Scientist: The target is ribose-5-phosphate isomerase A from Sphingomonadaceae: MVECLHDPGTIAALKRAAADAAIARVEDGMLVGLGTGTTVSFLIAGLGRRVTAGLRIEIVATSHATVRQAAAAGLPIRPFNSLASVDLAIDGADELDVQLRAIKGHGGAMLREKIVAAAAAHMVAIIDASKEVVTLGRGVLPVETLPFAATFVAHRVEALGASVSMRMAGNVPYRTDQNNIVLDCGFGALADPEGLASALSAIPGVLGHGLFLDEIDAAFVGRRDGVAHLIRAAQGVIL

The starting nanobody, numbered sequentially along its chain, is: EVQLVESGGGVVQPGGSLRLSCVASRISFDDYYMAWYRQTPGNQRDWLATILEDGSGLYADSVKGRFTVSRDNAKNTVYLQMNSLRPEDTALYYCRDLSDNYWGQGTLVTVSS

A model of the two together, with the target as the first chain:
Amino acid sequence: MVECLHDPGTIAALKRAAADAAIARVEDGMLVGLGTGTTVSFLIAGLGRRVTAGLRIEIVATSHATVRQAAAAGLPIRPFNSLASVDLAIDGADELDVQLRAIKGHGGAMLREKIVAAAAAHMVAIIDASKEVVTLGRGVLPVETLPFAATFVAHRVEALGASVSMRMAGNVPYRTDQNNIVLDCGFGALADPEGLASALSAIPGVLGHGLFLDEIDAAFVGRRDGVAHLIRAAQGVIL
Amino acid sequence: EVQLVESGGGVVQPGGSLRLSCVASRISFDDYYMAWYRQTPGNQRDWLATILEDGSGLYADSVKGRFTVSRDNAKNTVYLQMNSLRPEDTALYYCRDLSDNYWGQGTLVTVSS
């Protein structure tokens, strides 16, 4: 008989541990914004089990993929379009620094994710340790743009110092749930993320970008030695 | 207080079509996701499709391309058009307002020759 081995150091185990820590913060009566991605999939499954066991919550989804997963898990879902706020938002990130600034958008849902994060009384990131960075910009920075403006925005972003590629789904351009284009922008290490975010937002046709500089209030980080709980203080992060 | 009434089930041959209806009282579909599920005896209810607030549909892989969800807001009615039906589609079909846990009694679909 082959023994079933659980390795708590695997990336999947670290994602589950971060998600489980966030699940423990969800209380009866909350309206919870749920992000998109593989770490959020563990969160959705876990919340589904808690709702089956009697937890009373509603969720707001950040993508069609999250609606599908949450519906399959039996979670009550409200559309965001008639809401001004949520109690708690929980989402993953592609990069997170020590100041709880993040890059998001590899899943293609960054526009709705930022909207829900901004509407949340409390925004919590869930990541595994592989997403921790000293300096943002290890990977690409996604930019969501109207299709009308895609070439114009690409040239303007190149002038800011990036290599720019249009995100593809096979042989056709990738389209977000809002039917927009995503540009994957390689800036390298970001010396001034706040200045870059301002410059991106000023380009006509940019609907959103992957820099989450002020939205994240706390994070659960799945590390080999346990889950770290990082909290943004008024002037920085305190452990 | 919200009542969901499914109808349109019946017996159909393989390859056939049916259109299910779900009439809701006391809600506006503009503010809610409506969904279809199905259940066979001894199993949990399986999600099939959701109609979003903008009228677009999301589908489970098992029914994508064969089933279409739509709505008529003037009638407070959601539809499930089922084409190319197979014997494994035999089940009780339910609609649900995804914002709560209310379920109707369902409508039976039997696919057999």

Colleague: All structures and binding outcomes here are predictions from modeled complexes, not measurements.

Scientist: Would D31T with E53N hurt the binder's grip?

Colleague: No, predicted binding improves greatly, making this the current lead. In CDR2, E53 only grazes target P79, whereas the shorter, neutral N53 hydrogen-bonds to target N81. Position 31 in CDR1 brushes target P79 either way. The new bond is a plausible cause, though neither substitution is tested alone.

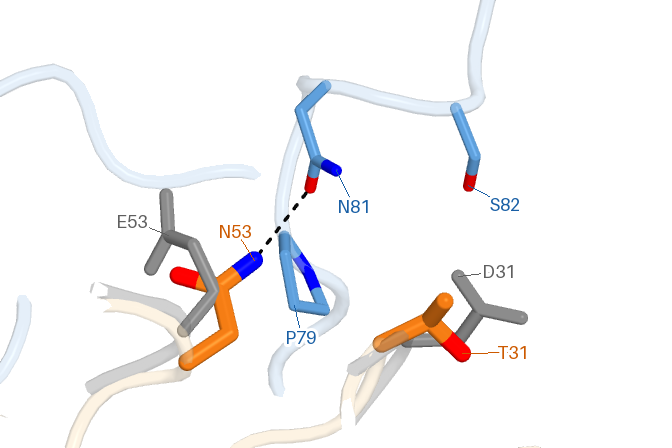
E53N and D31T near target P79, N81 and S82, with old side chains gray, new ones orange and target residues blue. Dashes in these pictures mark polar contacts in a single prediction; only those that persist from model to model count as bonds in the text.

Scientist: I'm thinking about Y32H, Y33A and S99E. Worth it?

Colleague: Probably not; predicted binding falls sharply, and no reliable complex emerges. In the current lead, Y33 rests against target V67, I77 and P79, a nonpolar patch that alanine could hardly cover. The other substitutions may also contribute.

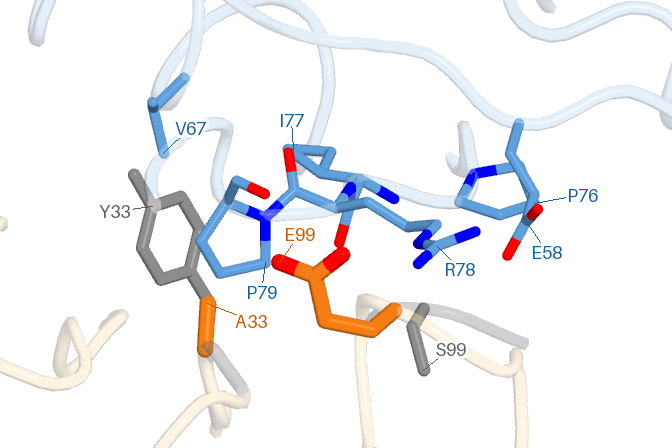
S99E and Y33A overlaid on the earlier pose, near target E58, V67, I77 and P79.

Scientist: Do Y32L, Y33V and Y59R push affinity up or down?

Colleague: Far down, by prediction, with no dependable placement of the binder. Its Y32 and Y59 only skim target P79 and R68, respectively, so I suspect the loss of Y33's broad ring.

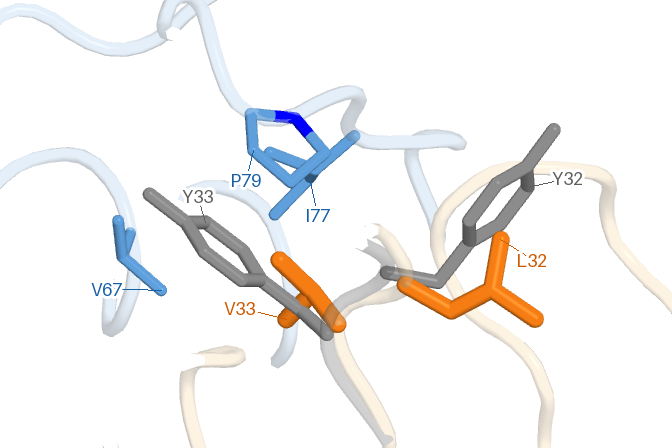
Y33V and Y32L on the earlier pose, beside target V67, I77 and P79.

Scientist: Would Y33W, N53S and S99R weaken binding?

Colleague: Yes, severely in the model, which leaves the pose uncertain. Tryptophan may crowd Y33's site, serine may fall short of target N81, and arginine may disturb the backbone hydrogen bond between binder S99 and target I77.

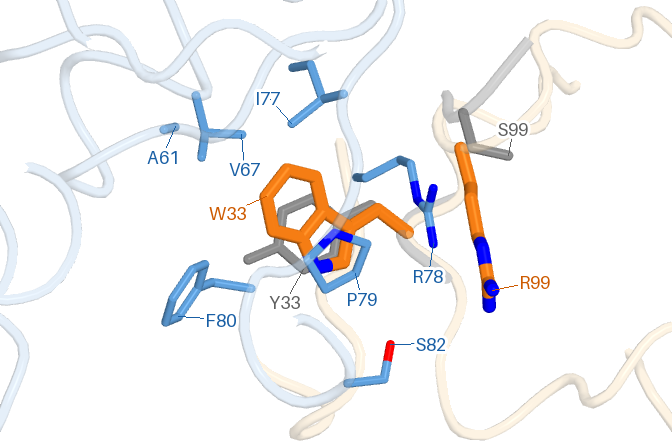
Y33W and S99R on the earlier pose, near target V67, I77, R78 and P79.

Scientist: Is L98M worth making?

Colleague: Probably, yes. A gain is predicted, and it joins the current lead. This CDR3 residue keeps its packing and backbone hydrogen bond with target I77, and now also reaches target A71. Methionine's longer, flexible chain seems to span helix and strand better.

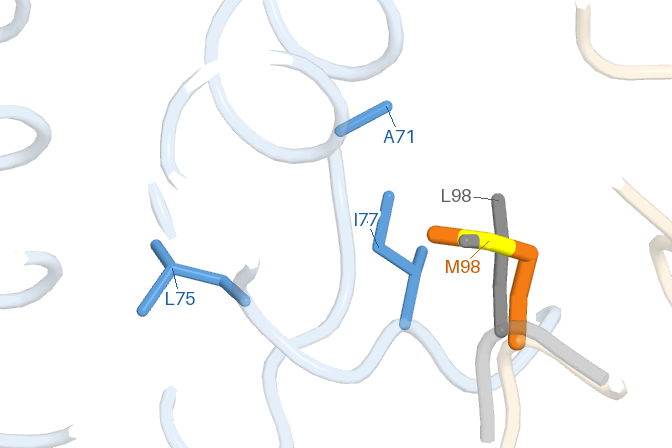
L98M with target A71, L75 and I77.

Scientist: Which way do L58W, R96W and D100L move affinity?

Colleague: Steeply down, the prediction says, without a trustworthy pose. Binder L58 lies against target H64, V67 and R68, where tryptophan may be too bulky. Replacing R96 probably sacrifices its hydrogen bond to the target's G74 backbone, while D100 has little contact to lose.

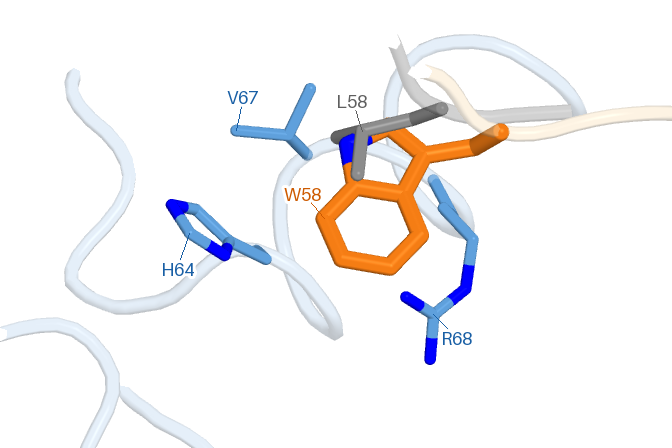
L58W beside target H64, V67 and R68.

Scientist: Would N53D, M98Y and D100S loosen the grip?

Colleague: Yes, a large loss is expected, and no clear binding arrangement appears. A rigid tyrosine may not fit where M98 meets target A71 and I77, and aspartate adds charge at the bond to target N81. Their effects can't be separated here.

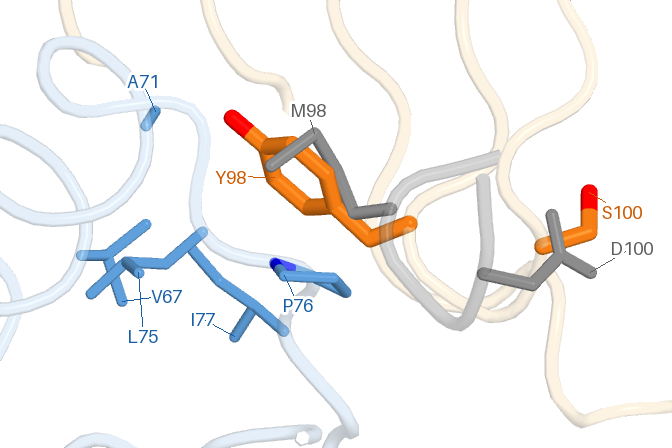
M98Y and D100S near target A71, L75, P76 and I77.

Scientist: How about T31P with R96K? Worthwhile?

Colleague: Probably not; computed binding drops a long way. Lysine keeps the positive charge but loses arginine's hydrogen bond to the target's G74 backbone, suggesting that reach and geometry matter. Proline still grazes target P79, though it could also constrain CDR1.

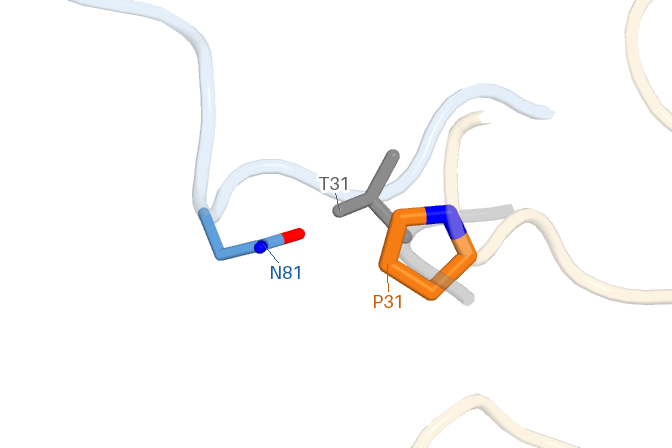
T31P near target N81.

Scientist: I'd welcome your opinion on Y33R with S99D: up or down?

Colleague: Down, heavily, in a prediction that yields no settled pose. Charged residues replace both the ring lying on target I77 and P79 and the serine bonded to that isoleucine's backbone. That largely nonpolar patch may accommodate charge poorly.

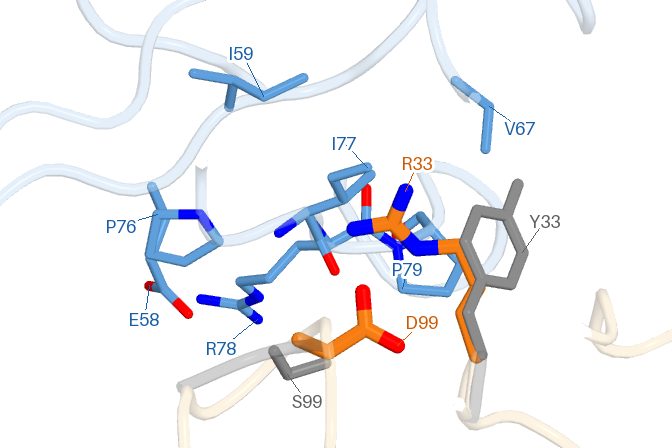
Y33R and S99D on the earlier pose, near target E58, I77 and P79.

Scientist: Would T31R, L52K and D100E hurt?

Colleague: Yes, modeled binding is much weaker, and the binder's position is unresolved. Its T31 and D100 are peripheral, but L52 sits against target H64, so lysine may spoil a useful packing contact.

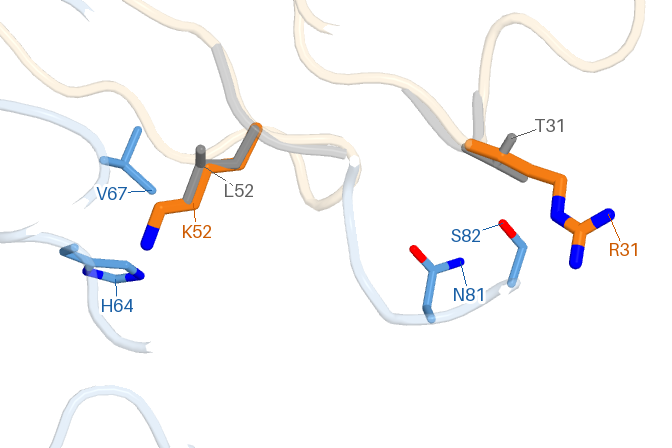
L52K and T31R on the earlier pose, near target H64, V67 and N81.

Scientist: Is M98W alone worth a try?

Colleague: Probably not; binding is predicted to fall markedly. Tryptophan adds packing against target L75 and P76 to that on A71 and I77, but binder residues 98 and 99 both lose their backbone hydrogen bonds to target I77. The bulky ring apparently displaces CDR3 from the strand, and the extra contact doesn't compensate.

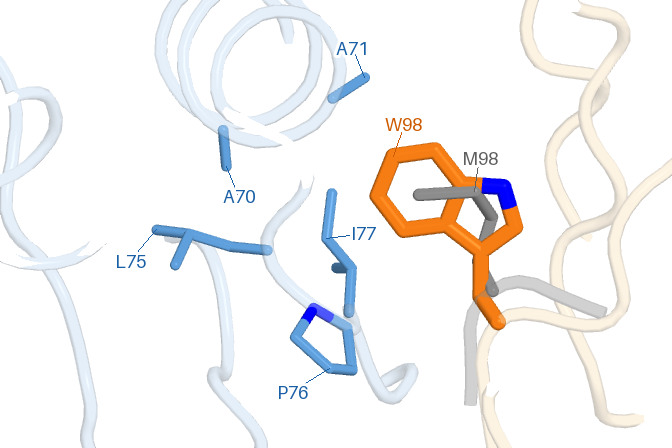
M98W among target A71, L75, P76 and I77.

Scientist: Do F29V, Y32Q and M98Q raise or lower affinity?

Colleague: They raise predicted affinity, and all three enter the current lead. Q98 keeps methionine's contacts and adds a hydrogen bond to the target's L75 backbone, suggesting that a slender chain with an amide tip suits this site. Binder N53 also gains packing on target P79, and binder S99 on target R78. Position 29 still has no stable contact and 32 hardly any, but either could help indirectly.

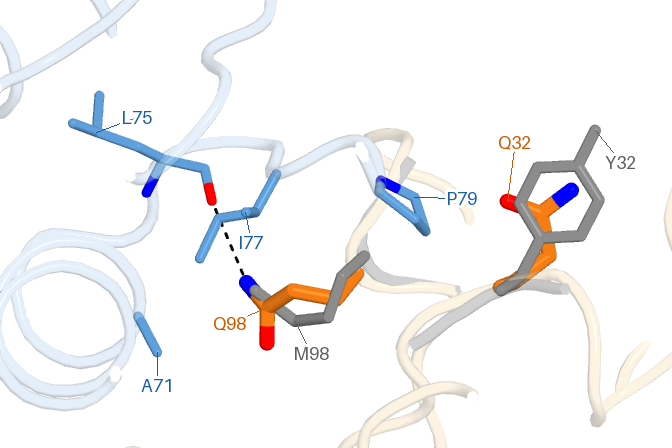
M98Q and Y32Q with target A71, L75, I77 and P79.

Scientist: Would T31H hurt the grip?

Colleague: No, predicted binding holds about steady, and the current lead keeps threonine. Both residues merely brush target P79, which probably explains the indifference.

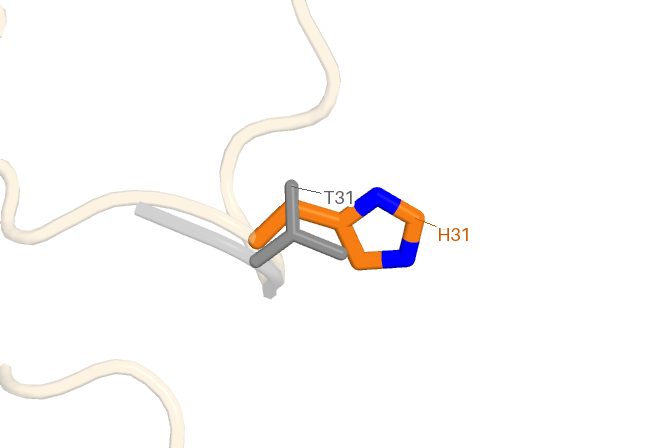
T31H, with no target residue close enough to be drawn.

Scientist: I'm considering Q98Y with S99R. Worth it?

Colleague: Probably not; a steep decline is predicted. Tyrosine still lies against target A71 and I77, but the pair's hydrogen bonds to the target backbone at L75 and I77 disappear. R99 forms a salt bridge with target E58, yet sits near the target's positive R78, where repulsion may offset that benefit.

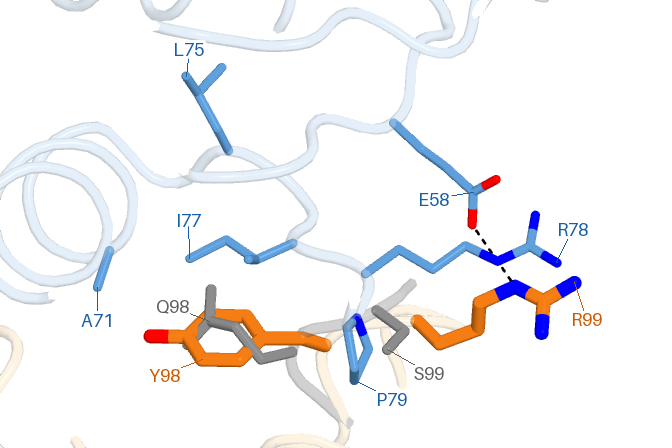
Q98Y and S99R near target E58, A71, I77 and R78.

Scientist: What about Q32H, N53D and Q98A: up or down?

Colleague: Down, according to the model. A98 retains the backbone bond with target I77 but gives up glutamine's packing and its bond to target L75, the likeliest cost. D53 preserves asparagine's contacts and H32 remains marginal. Binder N101 gains packing on target P76, apparently too little to compensate.

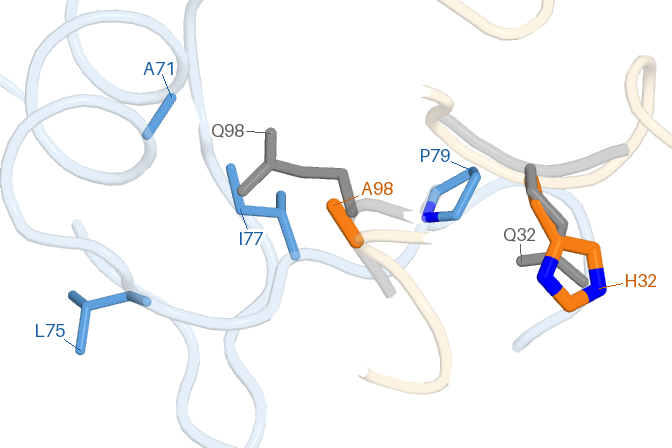
Q98A and Q32H with target A71, L75, I77 and P79.

Scientist: Would Y33I, Q98I and S99I weaken the hold?

Colleague: Yes, the expected loss is large, with no credible pose to inspect. Isoleucines remove the binder's ring at 33 and its polar side chains at 98 and 99. Their branching near the main chain might also hinder pairing with target I77.

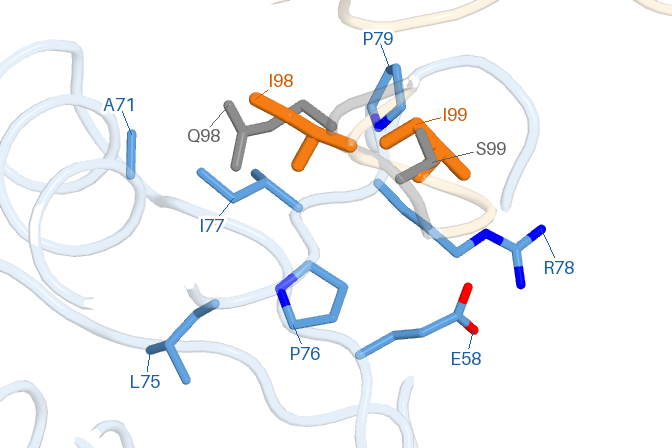
Q98I and S99I on the earlier pose, near target A71, L75, I77 and R78.

Scientist: Which design comes out best overall?

Colleague: The one carrying F29V, D31T, Y32Q, E53N and L98Q. It is predicted to bind far better than the starting nanobody, with a confidently modeled interface: EVQLVESGGGVVQPGGSLRLSCVASRISVDTQYMAWYRQTPGNQRDWLATILNDGSGLYADSVKGRFTVSRDNAKNTVYLQMNSLRPEDTALYYCRDQSDNYWGQGTLVTVSS

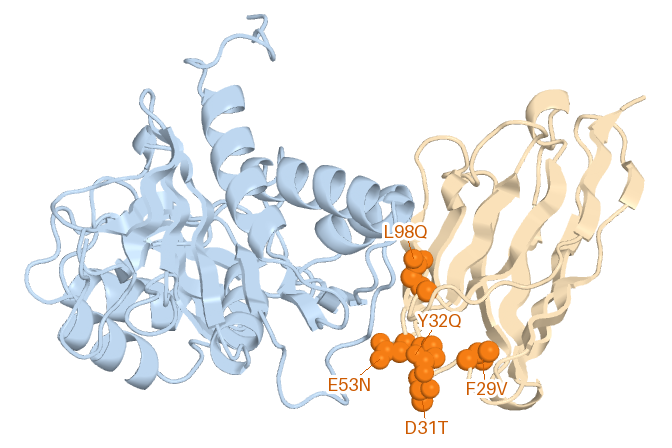
The whole final complex, with the target pale blue, the binder pale orange and side chains that differ from the start as orange spheres.

Scientist: So what does this target want from a binder?

Colleague: The predictions favor backbone pairing between binder positions 98 and 99 and target I77. At 98, a long, unbranched side chain fits best: methionine, or glutamine with its extra bond to target L75. Small serine appears to suit 99.

Around that pairing, they favor binder Y33 over target I77 and P79, an amide at 53 bonding to target N81, and arginine at 96 reaching the target's G74 backbone. Binder L52, L58 and framework W47 cover the target helix, while framework Y37 bonds to its A71 backbone. These preferences are less certain, since Y37 and W47 are never varied and the others change only in combination.

Position 31 looks more tolerant. The predictions argue against aromatic bulk at 98 and, more tentatively, against replacing Y33 or putting charged or branched residues at 99. Extra packing or a salt bridge appears to be a poor trade for the backbone hydrogen bonds.